User: My target is glutamyl-tRNA amidotransferase from Alphaproteobacteria, possibly just one domain of it.

Target sequence: MLLDLIKEDLKIAMKAKDTLTVSTLRMVTSAIKNIEINNRISDGSSPVNESQIIQLISKMIKQRKESADIFRTSDRLDLEKKENEEIKIIQKYMPVQIDDNKINSILDVAIEETGSAQIRDMGKVMAFLKDNYSGQMDFGKVSVMLKDKLKS

Starting minibinder, 82 residues: SKEKVLEQIKKVEEMMKNIKPGEYDELQELVVELMQLVRENEPPLIAAELIEKLYEIEPLIEKRAIKEAEKLIKEVREIVEQ

Backbone model:
């Protein structure tokens, strides 16, 4: 399971005294613990699932890209580098990303499988994509591509 | 949200004030948790400023320079309370 891999890599980093990896993976495990607490409150006992971890990691990467841009424009290139190094560590746990050529093919299949023909059907197609391809594509970008396809 | 950040700052401050041998790893964990809460709960510009200071606290804890770390955590609190 992805959580077990993250915990094992944290132990390895601690033994190697890799302080950046330790700090980074502690942030990940802390955030996963918060998801576990919220799951207990909402529905009593659901363990954290792999999709929740992937969504969390995607959000953590986005937050670090935002900080990196701020550090770069503030001429703090040392801190920009540190943010980018944390992104590299966290990206290890993301599934393989789907390139744009394959995204177009997937959209055509998703439109056909959901019976979607019009812009009002975007919600159906996006739900299908999120159920089947979470973490493998940028859904903000994909929604724009899908809107263009459904306009005709 | 902001209240969660302030609660975590308080935990960090209390542990620094009463730090015991063997608690330095736990203090590092509290600071790491604070960094994640800051990213989740503060606007991006404020979060970047806070993260910069929290990165400076980590090596101070490793060196056992807790009085210097206390000064930085006080600065972190002041920024959050603005």
């Amino acid at each position: 399971m992805l959580l077990d891999l993250i915990k094992e890599d944290l132990k390895i980093a601690m033994k190697a005294k890799d302080t950046l990896t330790v700090s980074t993976l502690r942030m990940v495990t802390s955030a996963i613990k918060n998801i576990e607490i919220n799951n207990r409150i909402s529905d009593g006992s659901s363990p954290v699932n792999e999709s929740q971890i992937i969504q969390l990691i995607s959000k953590m990467i986005k937050q670090r890209k935002e900080s990196a841009d701020i550090f770069r424009t503030s001429d703090r290139l040392d801190l920009e580098k540190k943010e980018n190094e944390e992104i590299k560590i966290i990206q290890k746990y993301m599934p393989v990303q789907i390139d744009d050529n394959k995204i177009n093919s997937i959209l055509d299949v998703a439109i056909e499988e959901t019976g979607s023909a019009q812009i009002r059907d975007m919600g159906k197609v996006m739900a299908f994509l999120k159920d089947n391809y979470s973490g493998q594509m940028d859904f903000g970008k994909v929604s724009v591509m899908l809107k263009d396809k459904l306009k005709s | 949200s902001k209240e969660k950040v302030l609660e975590q700052i308080k935990k960090v401050e209390e542990m620094m004030k009463n730090i015991k041998p063997g608690e330095y790893d736990e203090l590092q964990e509290l600071v790491v948790e604070l960094m994640q809460l800051v990213r989740e709960n503060e606007p991006p510009l404020i979060a970047a400023e806070l993260i910069e200071k929290l990165y400076e606290i980590e090596p101070l804890i490793e060196k056992r320079a807790i009085k210097e770390a206390e000064k930085l955590i006080k600065e972190v609190r002041e920024i959050v309370e603005q």

Where does the binder sit?

Reply: Its helices 2 and 3 cover a helical site that includes target Arg26, Met27, Arg64, Ile70, Phe71 and Glu83. All structures and binding outcomes here are computational estimates, not measurements. Each mutant is compared with the parent, the best design so far.

User: Is L45N a gain-of-affinity change?

Reply: No, predicted affinity is about the same, so the parent stays. On helix 3, Leu45 rests against target Ile70, which asparagine only grazes. That hydrophobic contact seems to contribute little.

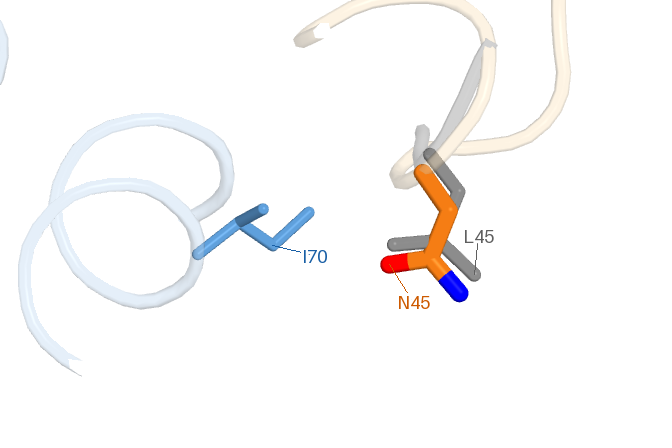
L45N beside target Ile70, with the old side chain gray, the new one orange and target residues blue. Only one of the repeated predictions is pictured each time, with dashes for its possible hydrogen bonds; the discussion ignores those that don't recur across predictions.

User: Does R39Q/P44L/Y55W hurt or help binding?

Reply: It hurts badly in the prediction, leaving no reliable pose. In the parent, binder Arg39 and Tyr55 both bond to target Glu83 and Glu86, while binder Pro44 makes little contact. Disturbing those bonds may matter, but no change is isolated.

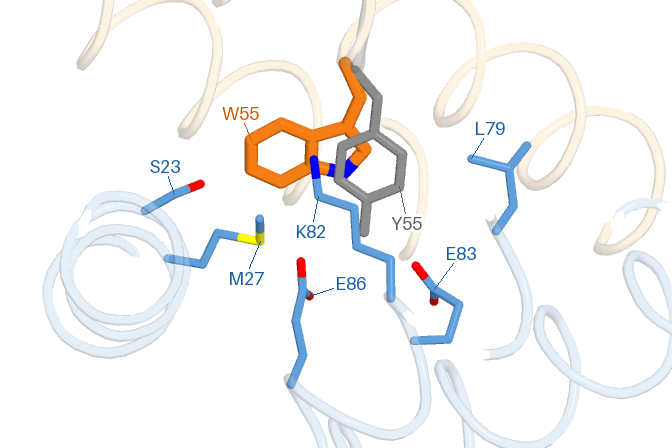
Y55W overlaid on the parent's pose, near target Lys82, Glu83 and Glu86.

User: Does Q36E/A48S/Y55F strengthen the binder's hold?

Reply: No, predicted binding gets far weaker, with no dependable pose. Phenylalanine lacks Tyr55's hydrogen-bonding hydroxyl, serine brings polarity to target Ile70 and Phe71, and glutamate adds charge near target Met27 and Met60. Any could contribute.

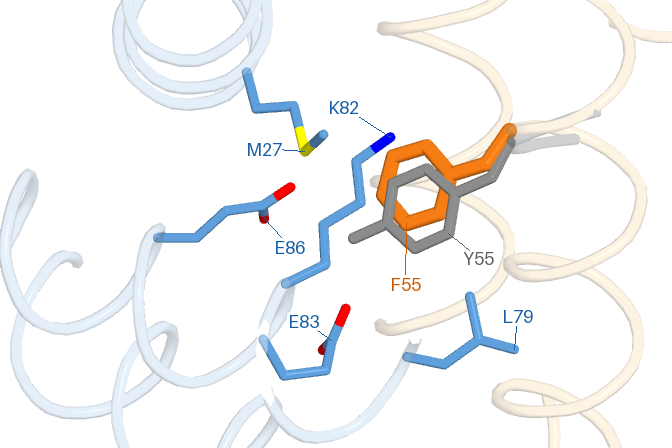
Y55F overlaid on the parent's pose, near target Glu83 and Glu86.

User: Is the Q28Y mutant predicted to bind more strongly?

Reply: No, it appears comparable and is not kept. On helix 2, tyrosine leans on target Arg26, which glutamine hardly reaches, without evident benefit.

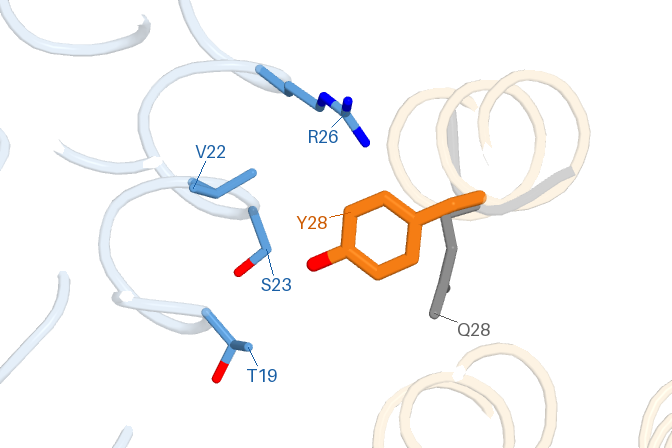
Q28Y near target Val22, Ser23 and Arg26.

User: Does E33T/E40V/E52D hold on more tightly?

Reply: Seemingly not; its modelled grip loosens. Binder Asp52 keeps the salt bridge to target Arg76, positions 33 and 40 remain marginal, and binder Asp25 gains a bridge to target Arg26. These contacts don't explain the loss.

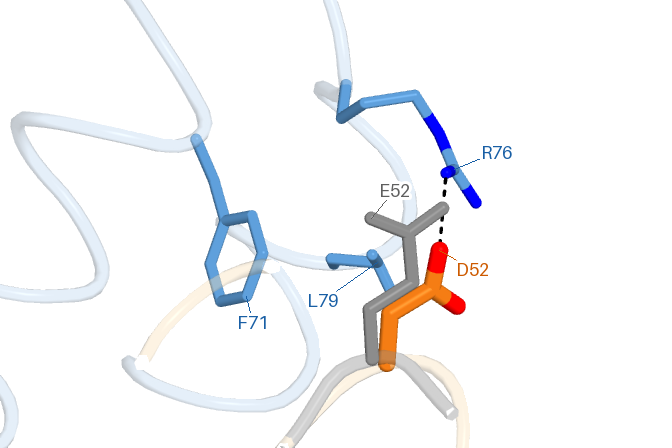
E52D near target Phe71, Arg76 and Leu79.

User: If the binder carried R39H, would binding get stronger?

Reply: Yes, it is predicted to, and this mutant becomes the parent. On helix 2, Arg39 pairs with target Glu83 and Glu86 but lies beside the target's positive Arg64. Histidine gives up those bridges and nestles against target Gln63 and Arg64, while binder Tyr55 gains contact with target Leu79. A compact, mostly neutral ring probably fits here without the repulsion.

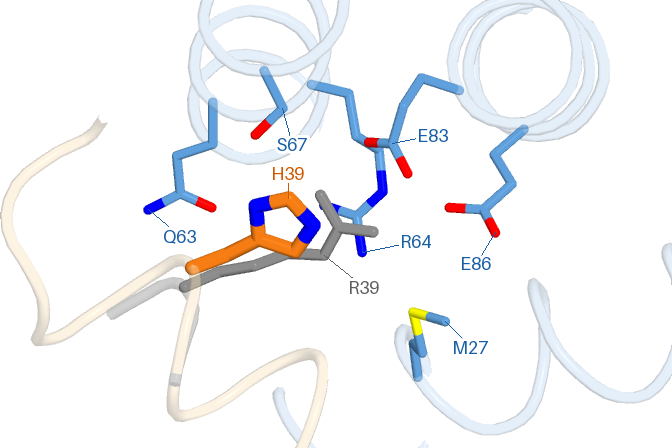
R39H among target Gln63, Arg64, Glu83 and Glu86.

User: Is H39E a gain-of-affinity change?

Reply: No, it sharply reduces predicted affinity, and no trustworthy pose emerges. Glutamate might seem suited to target Arg64, but it removes the ring and may be repelled by target Glu83.

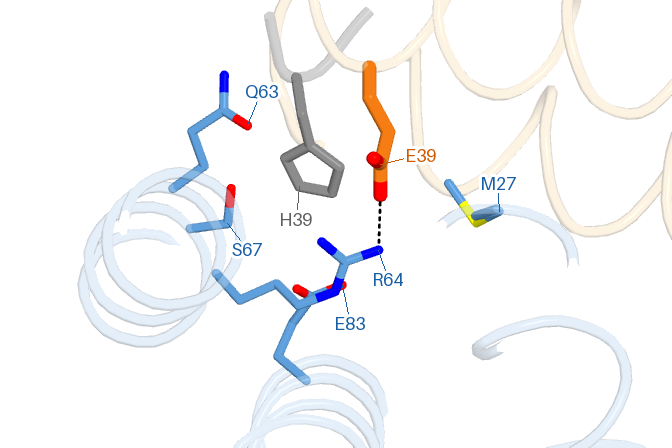
H39E near target Gln63, Arg64 and Glu83.

User: Say whether Q36K/H39D/E52F hurts or helps.

Reply: It hurts predicted binding greatly, and the pose is uncertain. The changes replace Gln36, which hydrogen-bonds to target Gln63 and Arg64, put an acid at 39 again, and remove the charged partner of target Arg76. Their effects can't be separated.

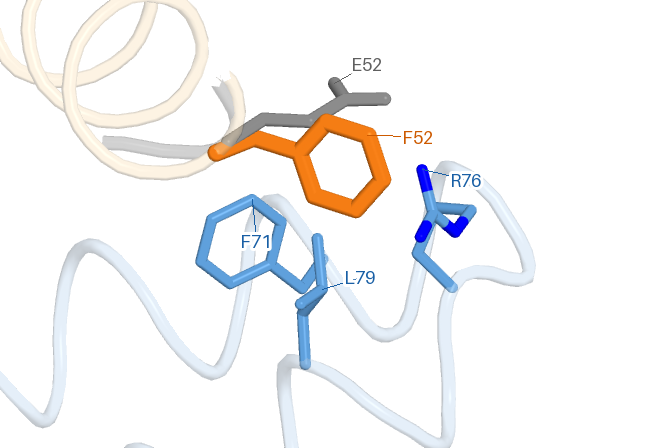
E52F overlaid on the parent's pose, near target Phe71, Arg76 and Leu79.

User: Does E52W strengthen the hold?

Reply: No, computed binding gets much weaker. On helix 3, tryptophan lies against target Arg76 and Leu79 but cannot form glutamate's salt bridge. Its bulk may be a poor fit here.

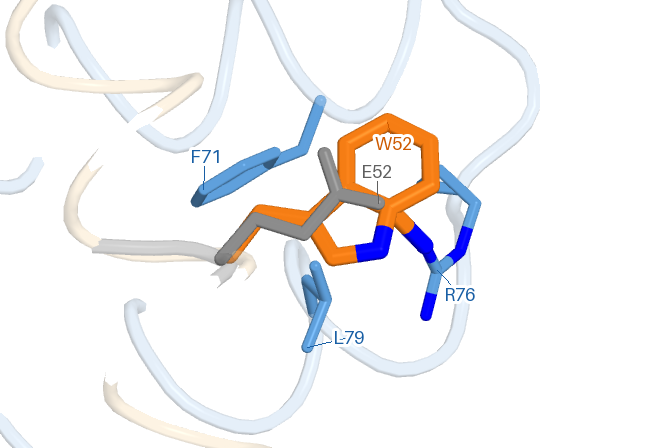
E52W beside target Phe71, Arg76 and Leu79.

User: Is E33Y/E49K/E52A predicted to bind more strongly?

Reply: Yes, it appears to, and these changes join R39H in the parent. Where binder Glu33 meets only target Ser30, tyrosine also covers target Ala31 and Asn34, hydrogen-bonding to the latter. Binder Lys49 makes no lasting contact, and Ala52 gives up the bridge to target Arg76. Elsewhere, binder Asp25 and Glu40 gain bridges to target Arg26 and Lys59, respectively. Tyrosine's reach is a plausible contributor, though it isn't isolated.

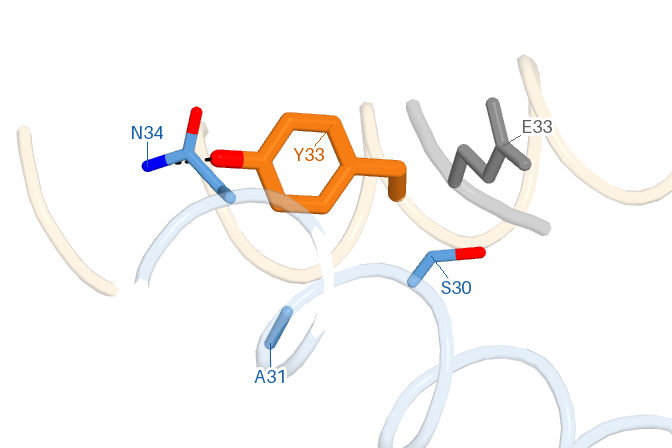
E33Y beside target Ser30, Ala31 and Asn34.

User: Does H39R/I51A/Y55F hold on more tightly?

Reply: Seemingly not; its predicted grip loosens. Arginine brings positive charge back beside target Arg64, alanine loses isoleucine's contact with target Phe71, and phenylalanine touches target Glu83 and Glu86 without hydrogen bonds. Binder Tyr33 and Gln36 also lose some packing.

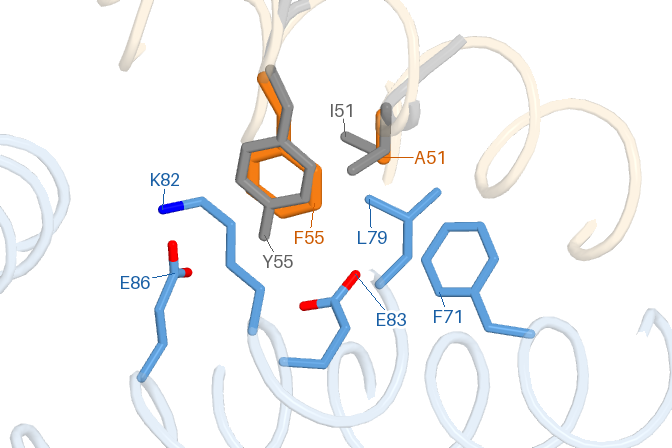
Y55F and I51A near target Phe71, Glu83 and Glu86.

User: If the binder carried V32S, would binding get stronger?

Reply: No, it is expected to stay about the same, so valine remains. On helix 2, serine still meets target Arg26 but loses target Met27, a contact that seems dispensable at this position.

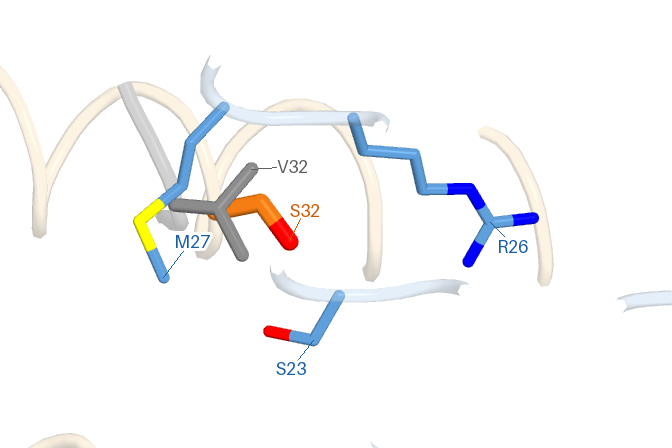
V32S near target Ser23, Arg26 and Met27.

User: Is K20R/A48E/A52E a gain-of-affinity mutant?

Reply: No, predicted affinity falls steeply, and the pose shifts. Binder Ala48 fits against target Ile70 and Phe71, whereas glutamate there pairs with target Lys82, close to the target's like-charged Glu83. Binder Glu52 and the loop residue Arg20 find no steady partner. A longer, charged side chain at 48 may not suit alanine's hydrophobic spot.

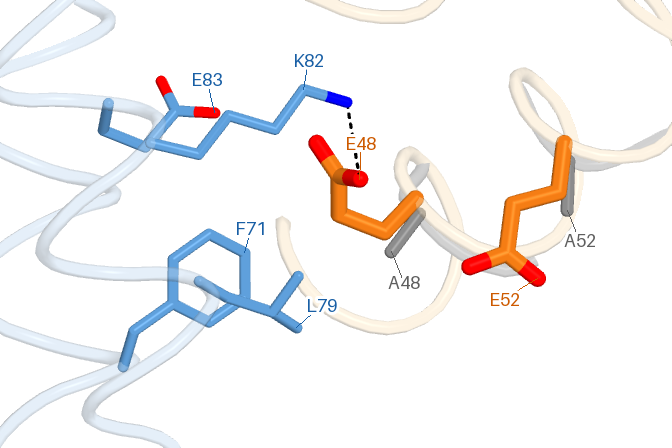
A48E and A52E near target Phe71, Lys82 and Glu83, with the parent overlaid on the new pose.

User: Does E40Q/I51L/Y55T hurt or help?

Reply: It hurts predicted binding severely. Glutamine loses the salt bridge to target Lys59, leucine only brushes target Phe71, and threonine makes no hydrogen bonds to target Glu83 and Glu86. Threonine has a hydroxyl, but probably lacks tyrosine's reach.

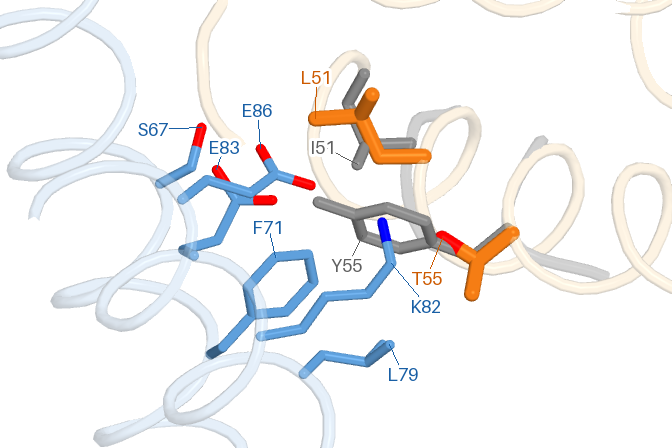
Y55T and I51L near target Phe71, Glu83 and Glu86.

User: Does Q36I/L45V/A52Q strengthen the hold?

Reply: No, modelled binding gets far weaker. Isoleucine still meets target Met27 but cannot make Gln36's hydrogen bonds to target Gln63 and Arg64. Valine scarcely reaches target Ile70, and binder Tyr33 and His39 lose packing. A new hydrogen bond from binder Gln52 to target Arg76 apparently doesn't compensate.

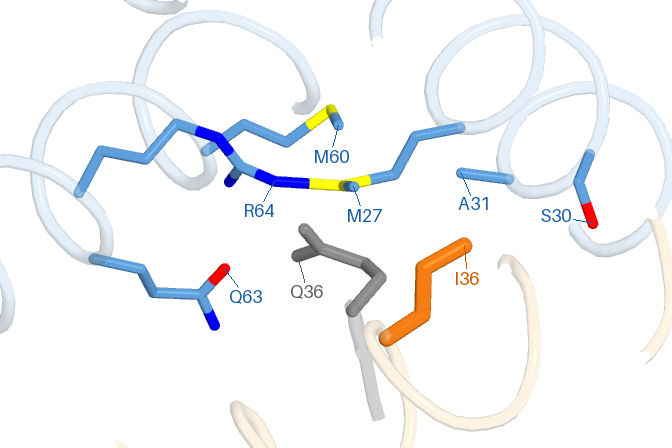
Q36I among target Met27, Ala31, Gln63 and Arg64.

User: Is H39R alone predicted to bind more strongly?

Reply: No, it appears to bind more weakly. Arginine keeps histidine's contacts and adds a bridge to target Glu83, but puts like charge beside target Arg64, which loses its hydrogen bond to binder Gln36. Those costs seem to outweigh the bridge.

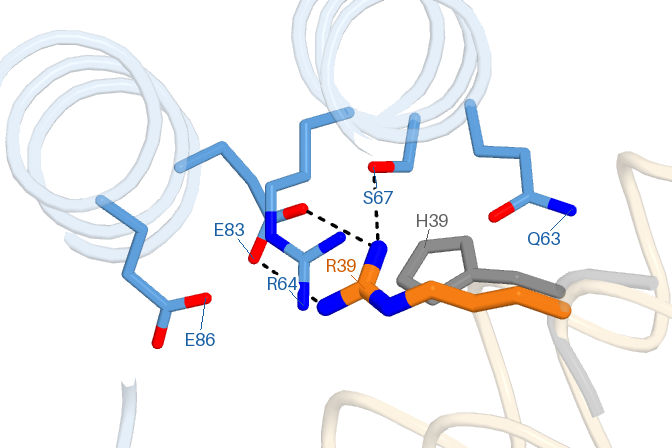
H39R near target Arg64, Ser67 and Glu83.

User: Does E29Q/Y33R/A52I hold on more tightly?

Reply: Seemingly not; its computed grip loosens greatly. Binder Gln29 still meets target Arg26, and isoleucine settles against target Phe71 and Leu79. Arginine, however, loses tyrosine's contacts with target Ala31 and Asn34, and the bonds to target Lys59 and Gln63 disappear. This suggests poorer anchoring of helix 2, without singling out one change.

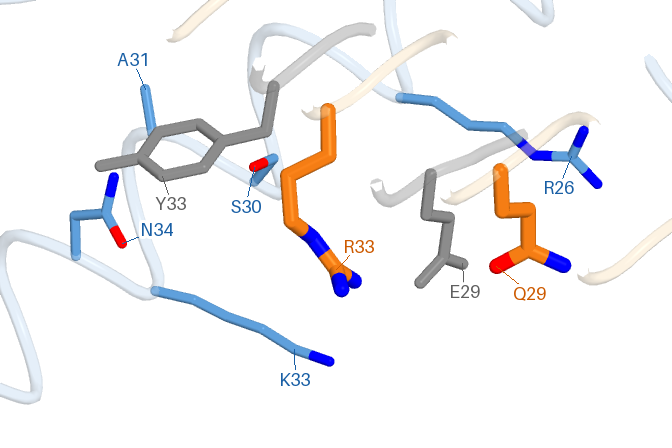
Y33R and E29Q near target Arg26, Ser30 and Asn34.

User: If the binder carried L45K, would binding get stronger?

Reply: No, predicted binding stays about level, and leucine is retained. Lysine only skims target Ile70, as asparagine does, again suggesting a tolerant position.

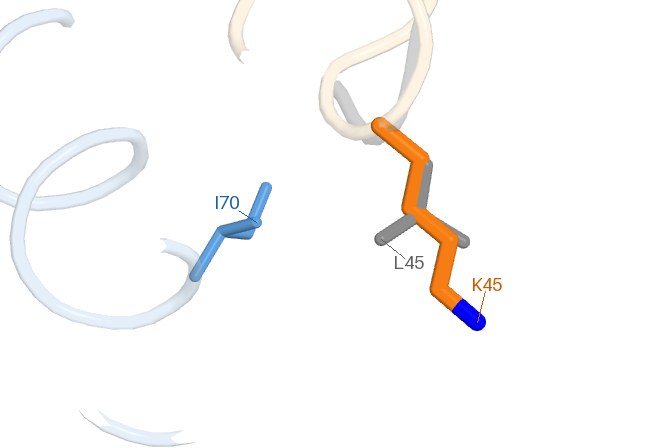
L45K beside target Ile70.

User: Is I51W a gain-of-affinity change?

Reply: No, it greatly reduces predicted affinity. On helix 3, isoleucine sits against target Phe71, while tryptophan reaches instead to target Met27, Arg64 and Glu83. Binder Tyr33 and Gln36 lose packing, so the large ring may crowd the interface.

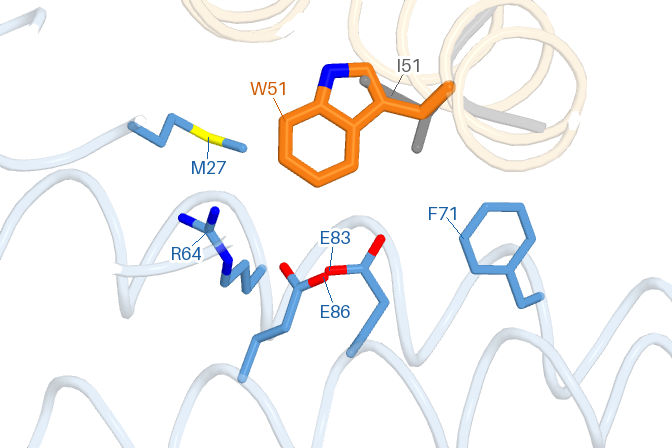
I51W among target Met27, Arg64, Phe71 and Glu83.

User: Which design comes out best overall?

Reply: The one carrying E33Y/R39H/E49K/E52A. It is predicted to bind far better than the start, with a confidently modelled interface.

Final sequence: SKEKVLEQIKKVEEMMKNIKPGEYDELQELVVYLMQLVHENEPPLIAAKLIAKLYEIEPLIEKRAIKEAEKLIKEVREIVEQ

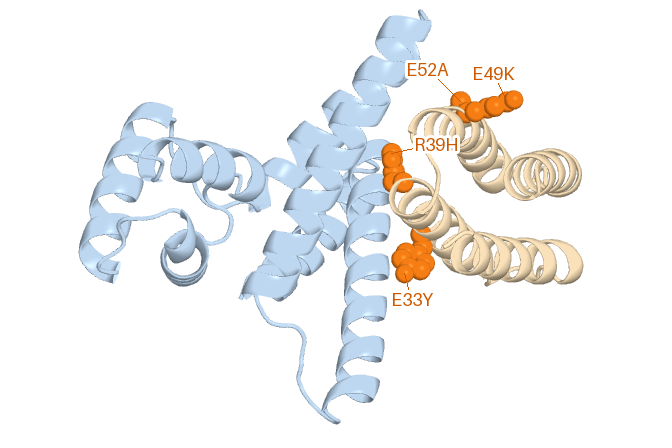
The final complex, with the target pale blue, the binder pale orange and side chains that differ from the start as orange spheres.

User: What does this target want from a binder?

Reply: On helix 2, the predictions favor histidine at 39, against target Gln63 and Arg64, the one gain traced to a single change. They also favor tyrosine at 33, reaching target Asn34, and a hydrogen-bonding glutamine at 36, flanked by acids at 25 and 40 that pair with target Arg26 and Lys59.

On helix 3, they favor a small alanine at 48 and isoleucine at 51 on the hydrophobic patch around target Phe71, plus tyrosine at 55, bonding to target Glu83 and Glu86. Except at 39 and 51, these preferences rest on contacts or combined changes, so they are less certain.

Binder positions 28, 32 and 45 tolerate the single changes tried, and the salt bridge from 52 appears dispensable. The predictions argue against arginine or an acid at 39 and tryptophan at 51 or 52, and more tentatively against a polar residue at 48 or replacing either interface tyrosine.